The starting design is a 75-residue minibinder that rests mainly its third and fourth helices against sigma24, a specialized RNA polymerase sigma subunit from Bacillota. Every structure and binding outcome here is a computational prediction, with nothing measured.

Target sequence: MQIKDSYYKSTEKLLYNYNMLKVSIENMNAEIRELESESGVTSIDYESEKIAPTNKIGNPTEEVAIKNITSIDLLKKRIEKTQDKIDKMDRAIEKLSESEKQIITMRYIDGKQWFEIAYEANYNERWCKELRKRAIKKLTIGVYGYTALIEHQFIENI

Starting sequence: SKEELKALMEKILNTEDAEEAMRLMMEFLEKVEDEDLMYELMTKLHKRFAKSKNKPILKAIDKFQDKVIKKMDQQ

Co-folded model of the target and the binder:
Amino acid sequence: MQIKDSYYKSTEKLLYNYNMLKVSIENMNAEIRELESESGVTSIDYESEKIAPTNKIGNPTEEVAIKNITSIDLLKKRIEKTQDKIDKMDRAIEKLSESEKQIITMRYIDGKQWFEIAYEANYNERWCKELRKRAIKKLTIGVYGYTALIEHQFIENI
Amino acid sequence: SKEELKALMEKILNTEDAEEAMRLMMEFLEKVEDEDLMYELMTKLHKRFAKSKNKPILKAIDKFQDKVIKKMDQQ
């Protein structure tokens, strides 16, 4: 069973960036809280001043609130998309063998060289790379699903 | 059967004679279709013989690894 090279590489990229993608979600949430605080403070002030009819044309406070709502919506969509990929990866990692998890963690999370991985895992480098290949294939299918497969070629040969 | 293959895997892991190991390894390759069993056996062999000084069996394991990888690539 073969997977498309572009999806294999996308899976590797996701693994290499796994922890920093989690950090980006934390930062986007912090940015949302900042924007909400601005809108909340601005909205409170605007409603307090609503007795004065100033919002007919070119109300800068209302324009800032609308811009912040649009920005928050965009950030929430980015968080959801990023979190969805992380969740899919987490579920896929749970299905790996212990040896596969070990190789993936050492290579992509800890950033170890193949000679270090082989020494610590007690495999030769060639078998470590086969375990990595098998693990990435499983993770790719788990994260991206059926579309990552070279379907027509594989199915026709069965 | 899977039970027969598991028993064969245990024989392979407990054999230190390279000619007998290779014979059992070839029998395993002839019977096995499950990639999970191939990976399991190969991984266990590497762990079992990681610190071994038995050069003939290490050579047999290397040849077996080549054949396992080739079979998995054809499936």

Both helices meet the target's W127, and helix 3 also covers its Y123. Around this aromatic patch, binder D36, D66 and D73 form salt bridges with target R134, R126 and K133, respectively. Each design makes one mutation in the incumbent, the best binder so far.

## Design 1: Q65→A

Q: Binder Q65, on helix 4, lies against target W127. Does Q65→A reduce predicted binding?

A: Yes, it reduces it. Alanine only grazes target R126, and the binder's M72 and D73 lose target W127 and K133. Glutamine's length may help seat this helix.

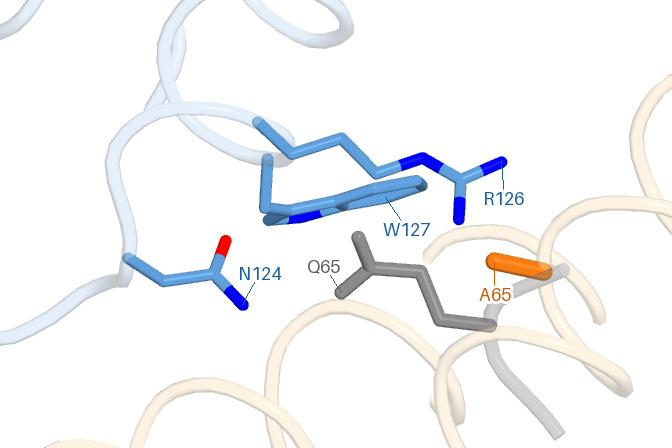
Q65→A, with the old side chain gray, the new one orange, and target N124, R126 and W127 blue. The close-ups each come from a single predicted structure, whose polar contacts are dashed; the description keeps to bonds found in a majority of the models.

## Design 2: M42→T

Q: Binder M42, on helix 3, also touches target W127. Would M42→T count as affinity-maturing?

A: No, predicted affinity stays about flat, and the incumbent stands. Binder M72 loses W127, but threonine still reaches the ring, which may suffice.

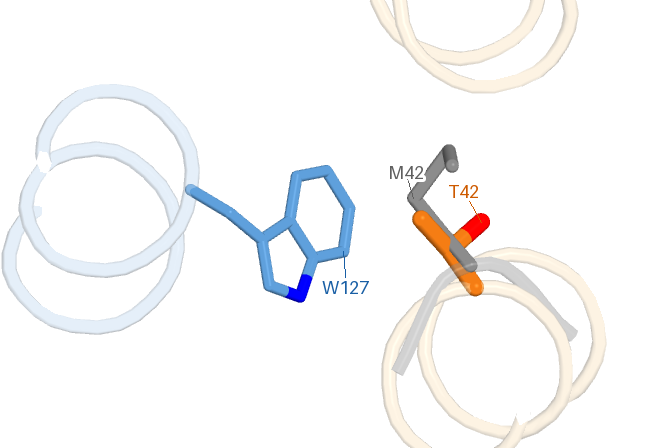
M42→T beside target W127.

## Design 3: Q65→F

Q: Would Q65→F, replacing the amide beside target W127 with a ring, hurt the binder's grip?

A: Yes, modelled binding weakens. No reliable pose emerges, so poorly accommodated bulk is only a guess.

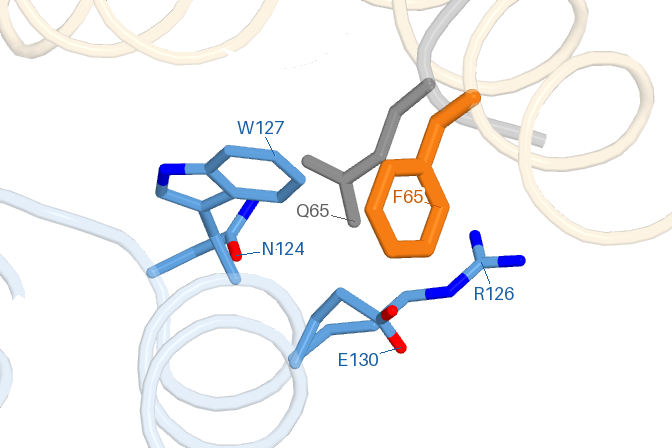
Q65→F with target N124, R126, W127 and E130.

## Design 4: Q65→N

Q: Q65→N shortens that same neighbor of target W127 by one carbon. Is it expected to enhance or reduce affinity?

A: It is expected to reduce it sharply. The binder's placement is uncertain, but an amide apparently needs glutamine's reach here.

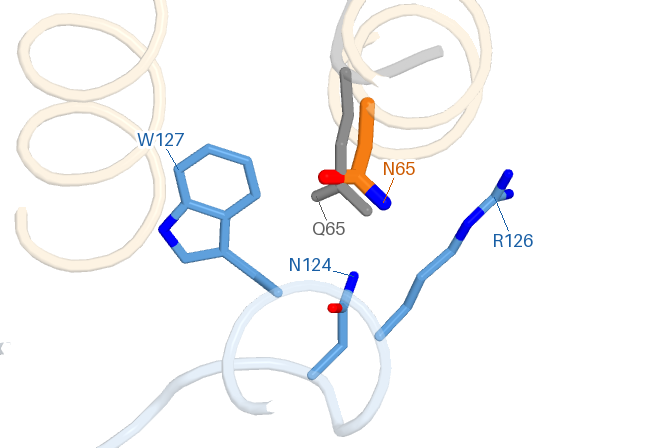
Q65→N with target N124, R126 and W127.

## Design 5: I69→F

Q: Binder I69, on helix 4, rests against target E130. Suppose we make I69→F: is that an upgrade?

A: No, a predicted downgrade. The ring touches target R126, W127 and E130, but binder T43 loses its hydrogen bond to W127, M72 leaves W127, and D73 loses its salt bridge. The extra bulk may shift the binder.

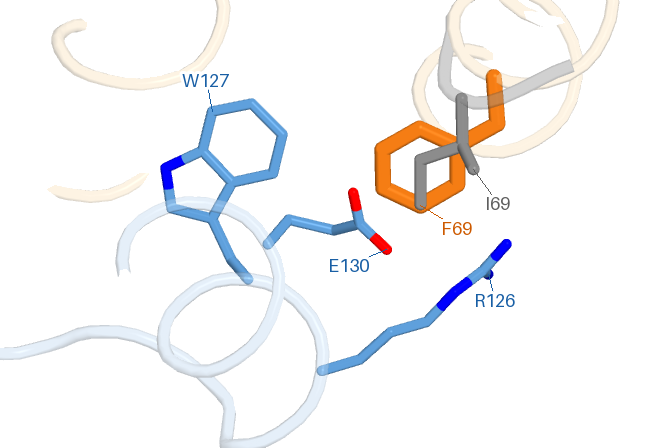
I69→F with target R126, W127 and E130.

## Design 6: D36→T

Q: Binder D36, on helix 3, pairs with target R134. Does D36→T raise, lower or preserve binding?

A: It lowers predicted binding. Neutral threonine finds no lasting partner, so the lost salt bridge is the likely cost.

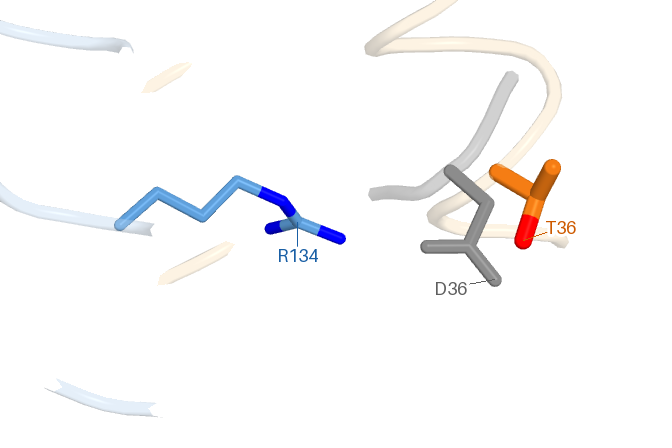
D36→T near target R134.

## Design 7: Q65→R

Q: Q65→R swaps the glutamine on target W127 for a long, positive side chain. Does it reduce binding?

A: Yes, predicted binding falls steeply. Repulsion from target R126 is conceivable, though there is no dependable pose to check.

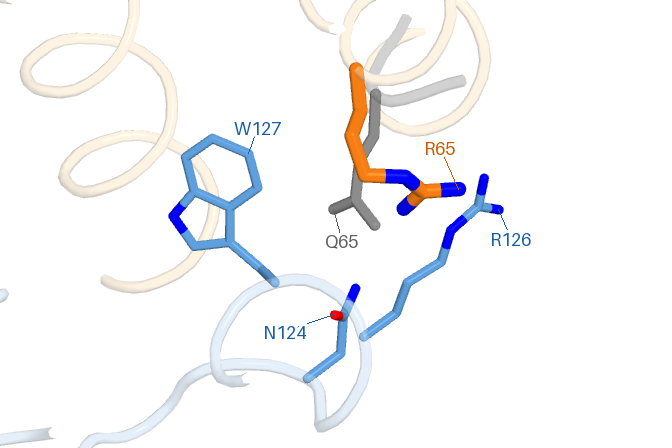
Q65→R with target N124, R126 and W127.

## Design 8: I69→Y

Q: Would I69→Y, replacing the isoleucine against target E130 with a phenol, mature affinity?

A: No, it badly erodes computed affinity and leaves the pose unresolved. Together with phenylalanine, it suggests that aromatic rings fit poorly here.

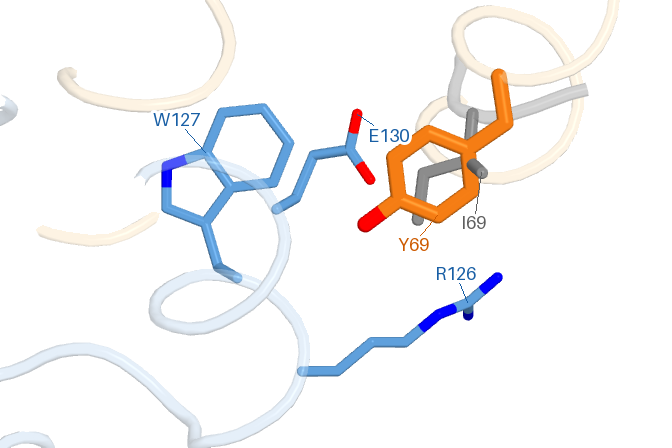
I69→Y with target R126, W127 and E130.

## Design 9: D66→Q

Q: Binder D66, on helix 4, forms a salt bridge with target R126. Would D66→Q loosen the grip?

A: No, binding is expected to hold roughly steady, and D66 stays. Glutamine makes no persistent contact, so this bridge seems to contribute little.

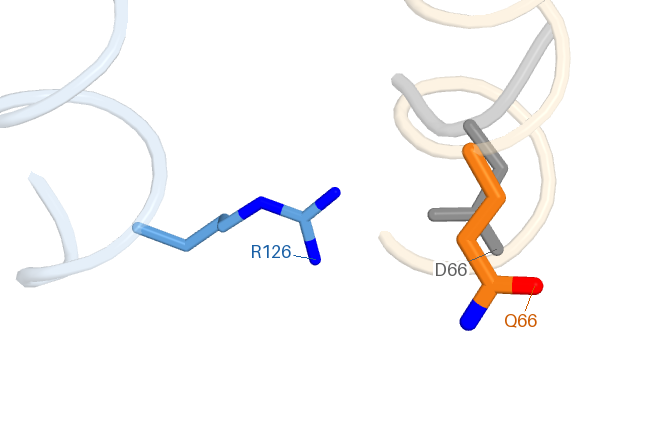
D66→Q near target R126.

## Design 10: Y39→W

Q: Binder Y39, on helix 3, nestles against target W127, L131 and R134. Should Y39→W enhance or reduce affinity?

A: It is expected to reduce it. The larger indole may not fit, although no trustworthy pose confirms this.

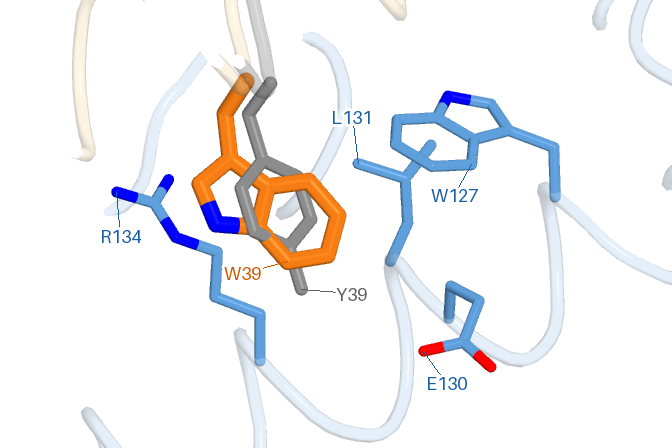
Y39→W with target W127, E130, L131 and R134.

## Design 11: E35→Y

Q: Binder E35, on helix 3, only brushes target R134. Suppose we swap in tyrosine: is E35→Y an upgrade?

A: No, a modelled downgrade. Tyrosine brushes R134 too, so contacts do not explain it. Losing negative charge near the arginine might matter.

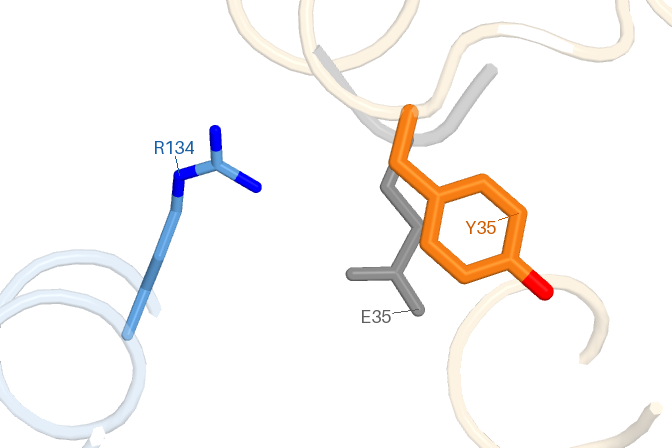
E35→Y near target R134.

## Design 12: Y39→Q

Q: Y39→Q trades the ring against target W127, L131 and R134 for a flexible amide. Does it raise, lower or preserve binding?

A: It raises predicted binding, giving a new incumbent. Glutamine hydrogen-bonds to target E100 and R134 while still touching L131. Binder D36 gains a salt bridge to target K138, and binder M72 moves from W127 to R134. An amide probably suits this partly polar site better.

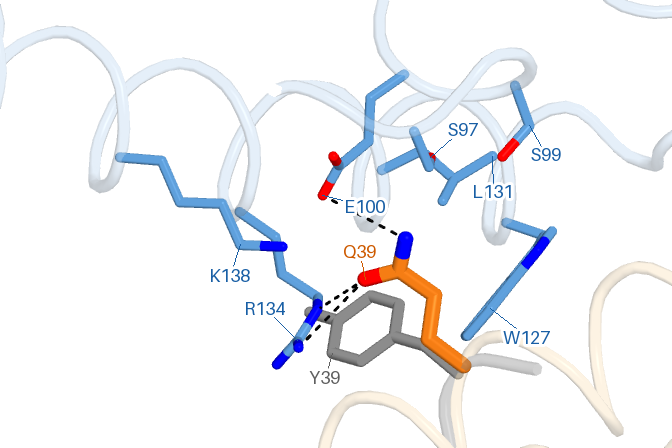
Y39→Q with target S97, S99, E100, W127, L131, R134 and K138.

## Design 13: I69→T

Q: With Q39 in place, binder I69 still leans on target E130. Does I69→T reduce binding?

A: Yes, computed binding drops. Threonine keeps that contact, leaving the cause unclear, though it offers less nonpolar surface.

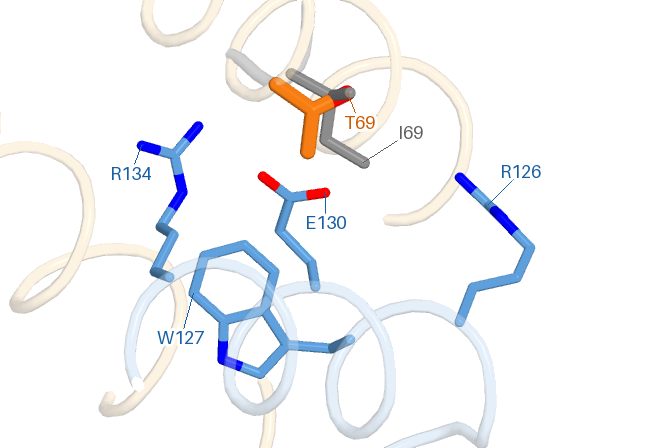
I69→T with target R126, W127, E130 and R134.

## Design 14: H46→F

Q: Binder H46, on helix 3, meets target Y123 and W127. Would H46→F be affinity-maturing?

A: Yes, predicted affinity matures, and F46 joins the incumbent. It keeps both neighbors and adds target N124. Binder I69 gains target R126 and W127, while binder Q65 loses W127. A more hydrophobic ring likely complements the aromatic patch.

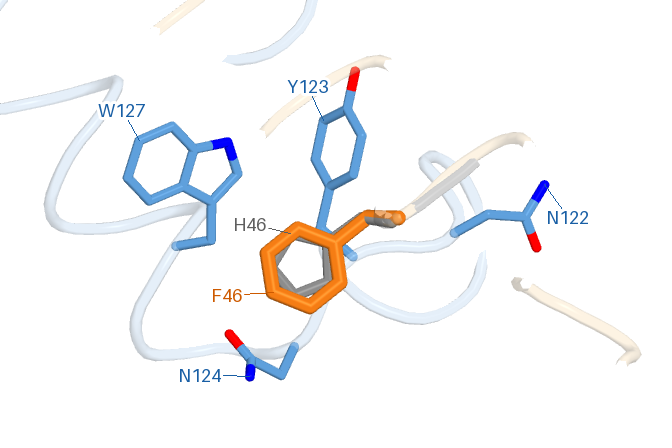
H46→F with target N122, Y123, N124 and W127.

## Design 15: Q39→H

Q: Binder Q39 now hydrogen-bonds to target S97, E100 and R134, and touches W127 and L131. Would Q39→H hurt the grip?

A: Yes, it weakens modelled binding. Histidine touches W127 and R134 without those hydrogen bonds, while binder D36 and M72 lose target K138 and R134. The rigid ring probably cannot position its polar atoms as glutamine does.

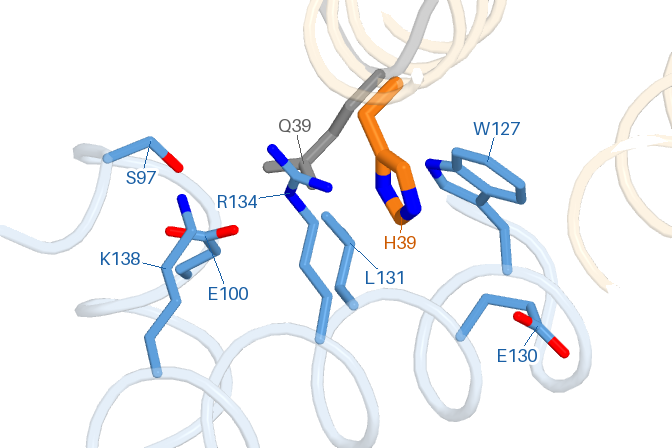
Q39→H with target S97, E100, W127, E130, L131, R134 and K138.

## Design 16: T43→N

Q: Binder T43, on helix 3, touches target Y123 and hydrogen-bonds to W127. Is T43→N affinity-enhancing or affinity-reducing?

A: It is expected to be enhancing, and N43 enters the incumbent. Asparagine retains both interactions and adds a hydrogen bond to target S99, while binder Q65 regains W127. Its longer polar reach plausibly explains the gain.

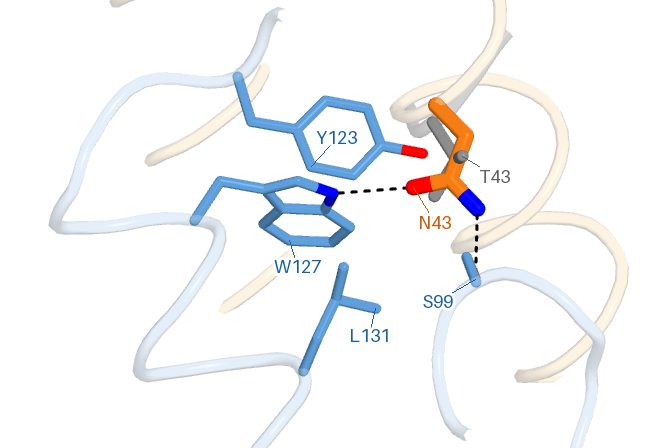
T43→N with target S99, Y123, W127 and L131.

## Design 17: D62→E

Q: Binder D62, on helix 4, scarcely reaches target N124. Suppose we lengthen it with D62→E: is that an upgrade?

A: No, the prediction is more of a wash, so D62 stays. Glutamate holds no stable contact, although binder E35 now rests on target R134. Position 62 seems peripheral.

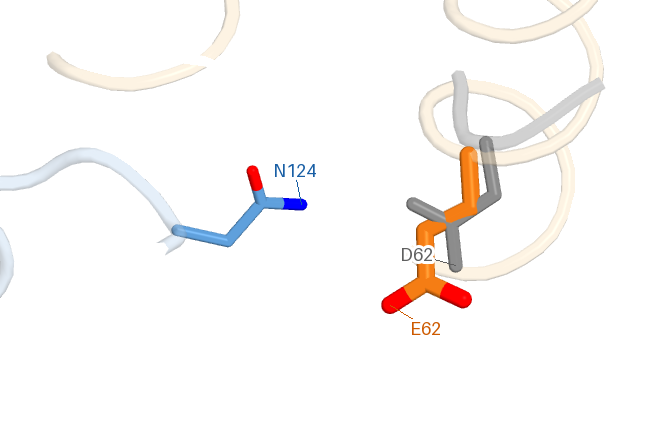
D62→E near target N124.

## What this target wants

The best design combines Y39→Q, H46→F and T43→N. It has a confidently modelled interface and is predicted to bind far better than the start.

Final sequence: SKEELKALMEKILNTEDAEEAMRLMMEFLEKVEDEDLMQELMNKLFKRFAKSKNKPILKAIDKFQDKVIKKMDQQ

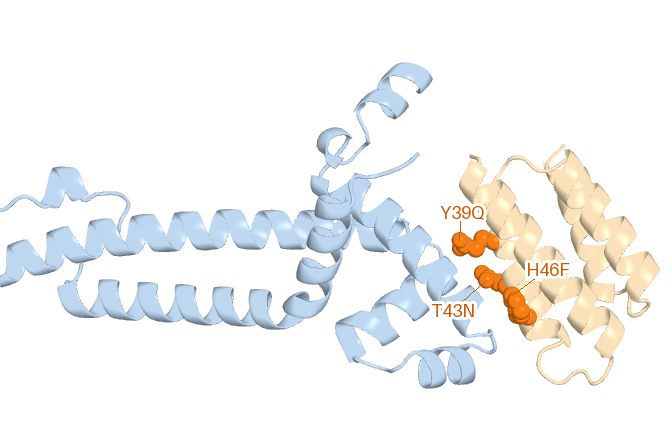
The final complex, with the target pale blue, the binder pale orange and the mutated side chains as orange spheres.

On binder helix 3, the predictions favor a hydrophobic ring at 46 against target Y123 and W127, alongside two amides: Q39 reaching target S97 and E100, and N43 reaching target S99 and W127. They also favor keeping acids at 35 and 36, which end up paired with target R134 and K138.

On helix 4, they favor glutamine at 65, beside target N124 and W127, and isoleucine at 69, across target R126, W127 and E130. Binder positions 42, 62 and 66 each tolerate the one mutation tried. The predictions argue against aromatic rings at 39, 65 and 69, against shortening Q65 or making it positive, and against a smaller, polar residue at 69.